# A minibinder for a MarR family regulator

The target is a bacterial transcriptional regulator of the MarR family.

Target sequence: MTEHLDAAARAIAQWKQELPELAAENMLLIGRLKRAAAVIARELEKIYGEYGLTEGSFDVLATLRRSGAPYTLTPTELFSSLMVTSGTMTTRLKNLENQGLIDRLPNPDDARSLLVRLTDKGKELIEKAVFPHVENEKRLLEKLDADTRTQLEQGLAAWLRALET

Starting minibinder: SLAGAQAELAALLDEAIADGERRGDSAPQVPDVMFAVFERFASRNGLDNEEGAEEEEALFDLRMDRFDDWDARRQ

None of these binders has been made or assayed, so every structure and every effect on binding is a prediction.

## Helix 2 and the target's threonines

In the binder's second helix, Asp32 hydrogen-bonds to both the side chain and backbone of the target's Thr76. What happens with D32Q? The design ranks far worse, and the starting sequence remains the incumbent, the best so far. No reliable binding pose emerges, which suggests that the longer, neutral glutamine cannot replace this short carboxylate.

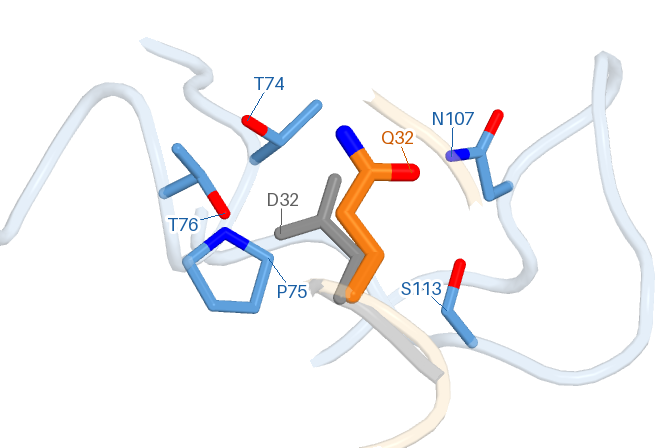
D32Q overlaid on the earlier pose near target Thr74, Pro75 and Thr76, with the old side chain gray, the new one orange and target residues blue. Dashes in these pictures mark polar contacts in a single prediction; the text goes by what most predictions agree on, which may be fewer bonds.

Next door, binder Pro31 rests against target Thr76. What does P31F do? The modelled interface improves, and this design becomes the incumbent. Phe31 reaches the target's Pro75 and Phe79 as well as Thr76, and the aromatic ring probably helps by covering this largely nonpolar patch. Binder Pro28 also gains a backbone hydrogen bond to Thr76, while binder Gln29 loses its bond to target Asp110.

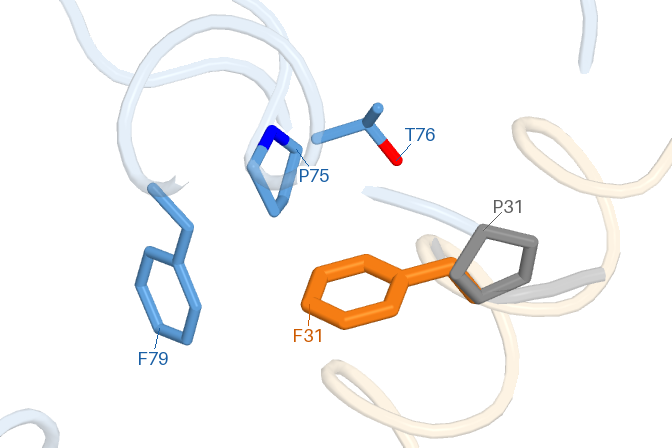
P31F beside the target's Pro75, Thr76 and Phe79.

Farther along, binder Ala42 only grazes target Thr90. How does A42V fare? The ranking hardly moves, so alanine stays. Valine does pack against Thr90, but binder Glu56 loses a hydrogen bond to that threonine, perhaps cancelling the gain.

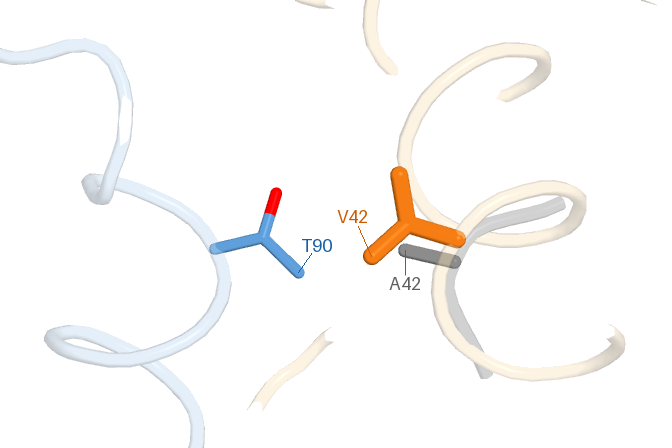
A42V next to the target's Thr90.

Glu56 itself, in helix 3, lies against the target's Thr88 and Thr90 and hydrogen-bonds to the side chains and backbones of Thr90 and Thr91. What follows from E56Q? Predicted binding is about the same, and the incumbent stands. Glutamine keeps only a hydrogen bond to Thr91, so the glutamate's network may contribute less than it appears to.

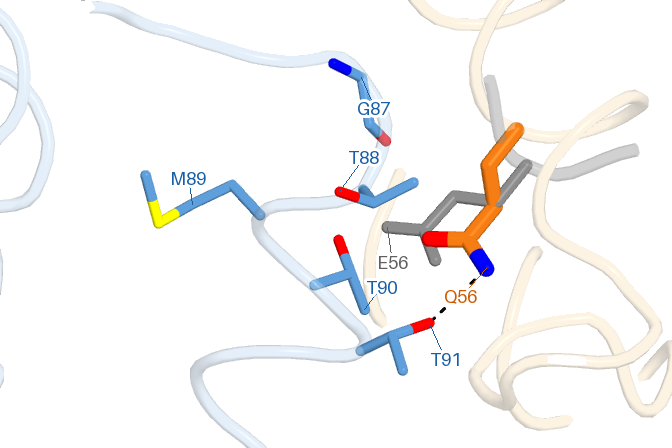
E56Q with target residues Gly87 through Thr91.

Binder Asp32, still bonded to target Thr76, now also touches Pro75. What about D32E, which keeps the charge and adds a methylene? The modelled interface deteriorates sharply, and aspartate is retained. Glutamate preserves the Thr76 bonds and adds one to target Thr74, although binder Phe31 slips off Pro75. These contacts hardly explain so large a drop. Since glutamine and glutamate are both longer than aspartate, length is the likeliest problem.

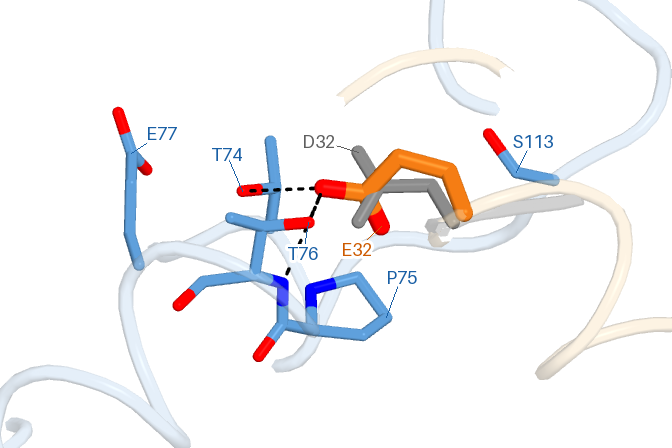
D32E among the target's Thr74, Pro75, Thr76 and Ser113.

## Around the target's Arg112, Phe79 and Lys94

Binder Val33 packs against target Arg112. Where does V33Q lead? It is predicted to diminish binding and is set aside. Glutamine still touches Arg112 and adds a hydrogen bond to target Asp110, so lost contacts are not the explanation. An exposed hydrogen bond competes with water, and may be worth less here than a compact nonpolar side chain.

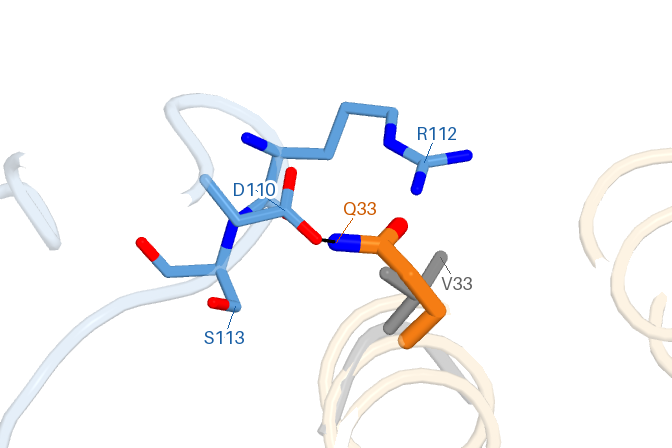
V33Q near the target's Asp110, Arg112 and Ser113.

Binder Phe31 covers the target's Pro75, Thr76 and Phe79. What is the effect of F31E? This design ranks worse, so the ring stays. Glutamate scarcely reaches Thr76, and binder Pro28 loses its hold on that residue, though binder Asp48 gains a salt bridge to target Lys94. A charged group seems a poor cover for this nonpolar patch.

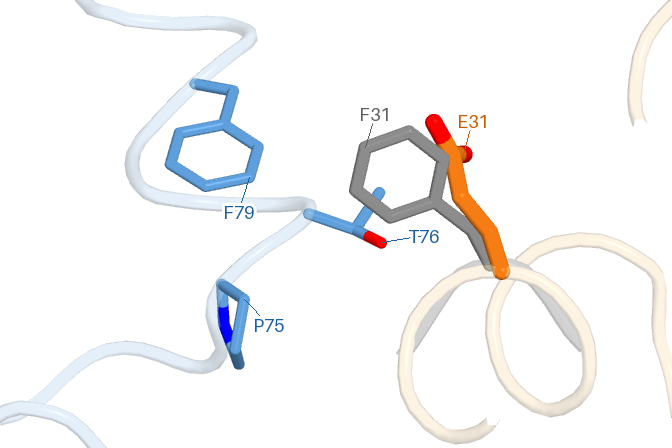
F31E facing the target's Pro75, Thr76 and Phe79.

In the incumbent, Asp48 sits in the loop after helix 2 and leans on target Lys94. How does the interface respond to D48R? It deteriorates in the model, and the substitution is dropped. Arginine still packs against Lys94, but it puts one positive charge beside another, a plausible source of the penalty.

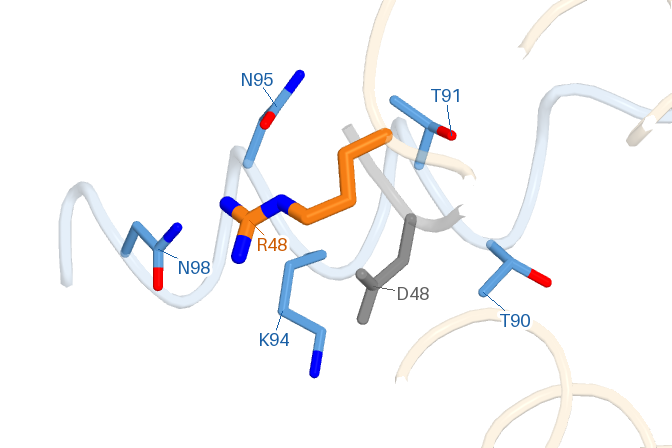
D48R near the target's Thr90, Thr91, Lys94 and Asn95.

Over in helix 1, binder Asp19 forms a salt bridge with target Arg112. What comes of D19T? The design ranks about level with the incumbent, which is kept. Threonine makes only glancing contact with Arg112. The bridge appears dispensable, perhaps because binder Asp25 also pairs with that arginine.

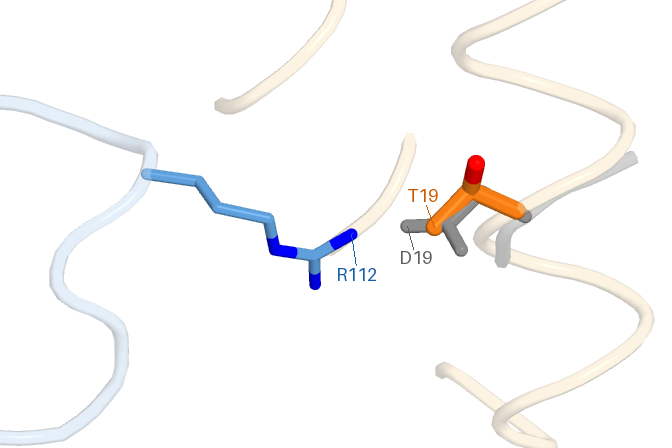
D19T beside the target's Arg112.

## The target-facing sides of helices 2 and 3

Binder Phe35 packs against the target's Pro75, Phe79 and Leu93. What do you expect from F35L? Predicted binding diminishes, and phenylalanine remains. Leucine reaches only Pro75, and binder Glu56 loses its contacts with target Thr90. Although leucine is hydrophobic too, it is probably too small to span this surface.

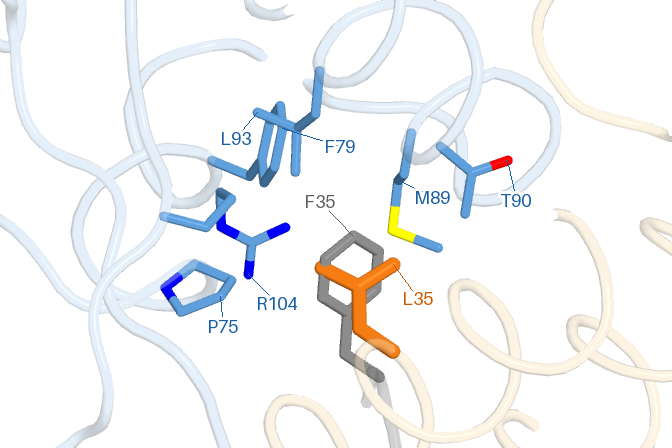
F35L with the target's Pro75, Phe79, Met89, Thr90 and Leu93.

One turn back, binder Phe31 lies over target Pro75, Thr76 and Phe79. What does the added hydroxyl of F31Y do? It makes little difference to the ranking, and Phe31 is kept. Tyrosine gives up Pro75 but still packs on Thr76 and Phe79. Taken with proline and glutamate, this points to the aromatic ring as the useful feature.

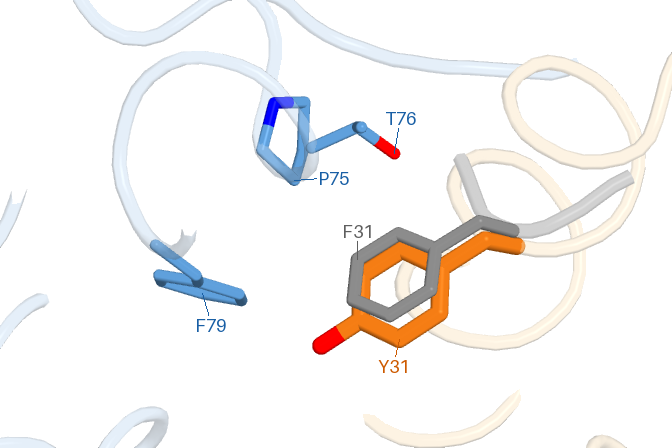
F31Y against the target's Pro75, Thr76 and Phe79.

Binder Glu56 touches target Thr88 and hydrogen-bonds to Thr90 and Thr91. What if E56K reverses its charge? The design ranks worse and goes no further. Lysine merely brushes the target's Thr90, Thr91 and Lys94. Glutamine shed most of the same bonds at no evident cost, so the likelier trouble is positive charge near Lys94 and the start of a target helix, where backbone NH groups favor acceptors.

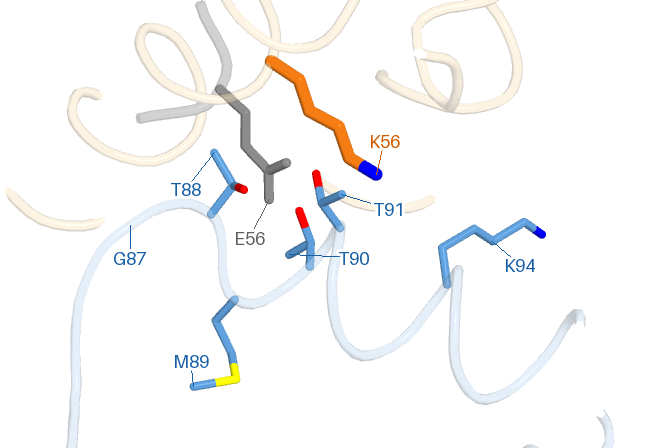
E56K near the target's Thr88, Thr90, Thr91 and Lys94.

In helix 2, binder Glu39 makes a salt bridge with target Arg104. How does E39K turn out? It ranks far worse, leaving the incumbent in place. The model finds no dependable pose for the complex, presumably because an attraction to Arg104 has become a repulsion. This does not tell us whether a neutral residue would be tolerated.

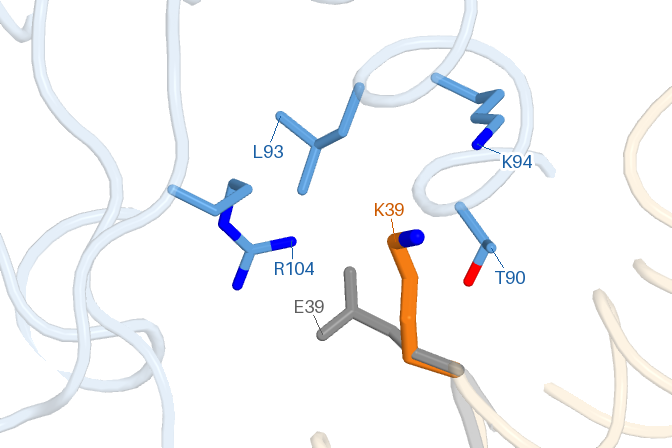
E39K overlaid on the earlier pose near the target's Leu93, Lys94 and Arg104.

Binder Arg63, in helix 3, makes only fleeting contact with target Phe79. What does R63F bring? It is predicted to boost binding, and the design, now carrying P31F + R63F, takes over as incumbent. Phe63 has no lasting contact with the target, so direct packing does not explain the gain. Elsewhere, the binder's Phe35 and Asp48 settle against target Thr90, and Glu56 adds a hydrogen bond to the backbone of target Met89. The substitution may act indirectly, by adjusting how the binder's helices sit.

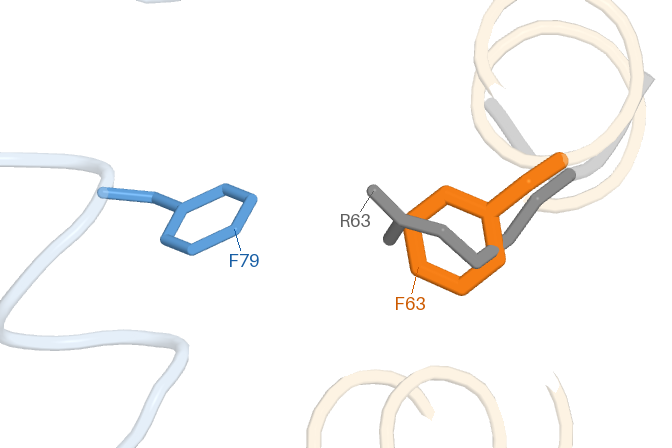
R63F with the target's Phe79.

## The surface around the target's Thr88, Thr90 and Thr91

Binder Glu56 now hydrogen-bonds to target Met89, Thr90 and Thr91. What happens with E56L, whose side chain cannot form such bonds? The ranking is essentially unchanged, and glutamate stays. Leucine simply packs against Thr90, while binder Glu57 finds a hydrogen bond to target Ser86. These new contacts may compensate, and again the network looks replaceable.

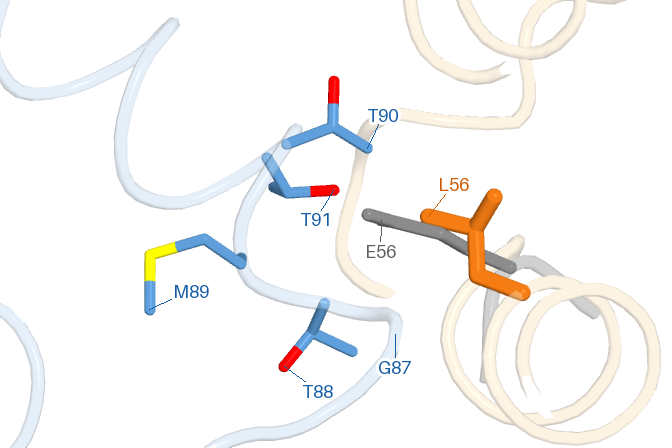
E56L alongside target residues Gly87 through Thr91.

In this incumbent, binder Ala42 already packs against target Thr90. How does A42V fare in the new setting? The modelled interface neither improves nor deteriorates appreciably, so alanine is retained. Valine touches Thr90, but the binder's Phe35, Phe38 and Asp48 lose contact with it. Extra bulk seems only to displace other contacts.

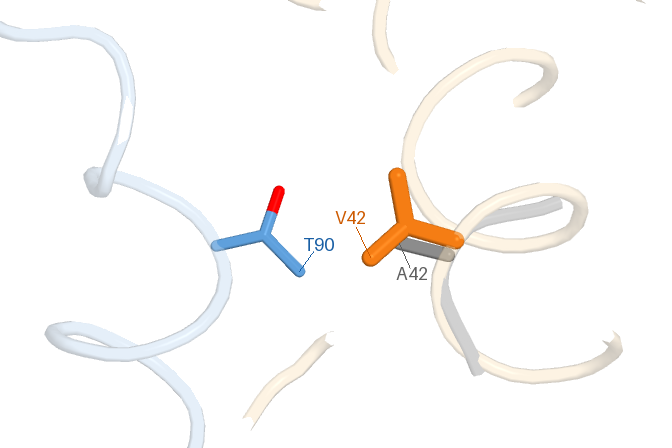
A42V in the Phe63 background, beside the target's Thr90.

Consider binder Glu56 again, touching target Thr88 and bonded to Met89, Thr90 and Thr91. What does shortening it with E56D do? Predicted binding holds steady, and the incumbent is unchanged. Aspartate lets go of Met89 but keeps the hydrogen bonds to Thr90 and Thr91. This site evidently allows more freedom in length than position 32.

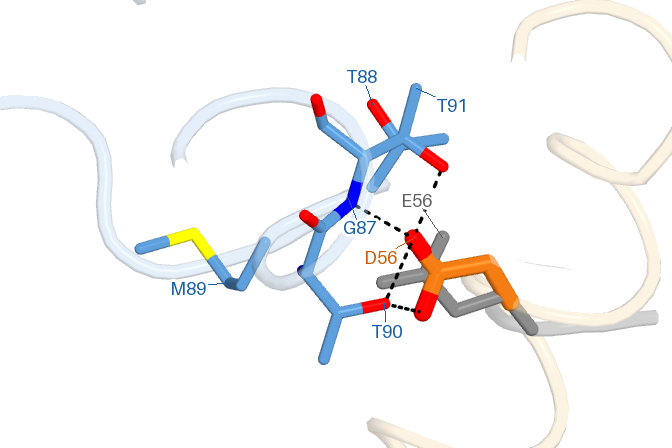
E56D with the target's Thr88, Met89, Thr90 and Thr91.

Nearby in helix 3, binder Ala53 just brushes target Thr88. What is the result of A53L? The design ranks much like the incumbent and is not adopted. Leucine packs on the target's Thr88 and Thr91, but covering these partly polar side chains may offer little reward.

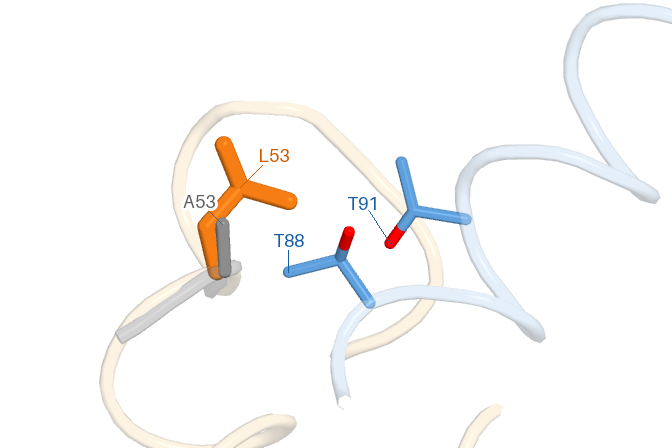
A53L beside the target's Thr88 and Thr91.

## The whole interface

The best design overall is P31F + R63F. It ranks far better than the starting minibinder, and its interface is predicted with confidence.

Final sequence: SLAGAQAELAALLDEAIADGERRGDSAPQVFDVMFAVFERFASRNGLDNEEGAEEEEALFDLFMDRFDDWDARRQ

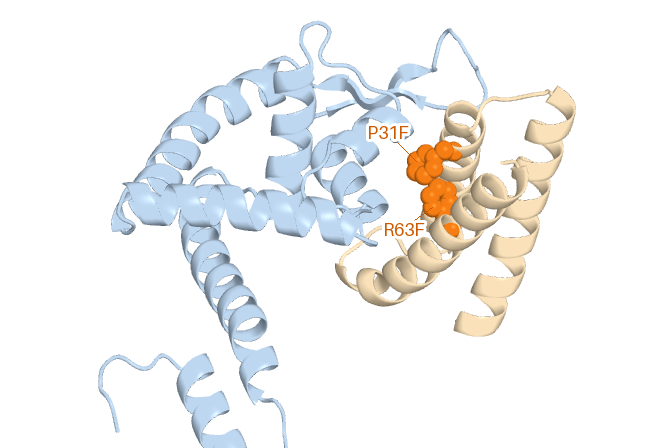
The final complex, with the target pale blue, the binder pale orange and the side chains changed by P31F + R63F as orange spheres.

What does this target want from a binder? The predictions favor an interface carried by helix 2. Aromatic rings at binder positions 31 and 35 cover the target's Pro75 and Phe79, with phenylalanine or tyrosine serving at 31 and phenylalanine preferred to leucine at 35. A short aspartate at 32 bonds to target Thr76, a glutamate at 39 pairs with target Arg104, and a compact valine at 33 rests on target Arg112. Phenylalanine is also favored over arginine at 63, apparently for indirect reasons.

Other binder positions are more forgiving in the models. Position 56 accepts acidic, amide or aliphatic side chains, position 19 can give up its salt bridge, and added bulk at 42 or 53 brings no clear gain. The predictions argue against a longer side chain at 32, glutamate at 31, glutamine at 33, and positive charge at 39, 48 or 56, near the target's Arg104 and Lys94.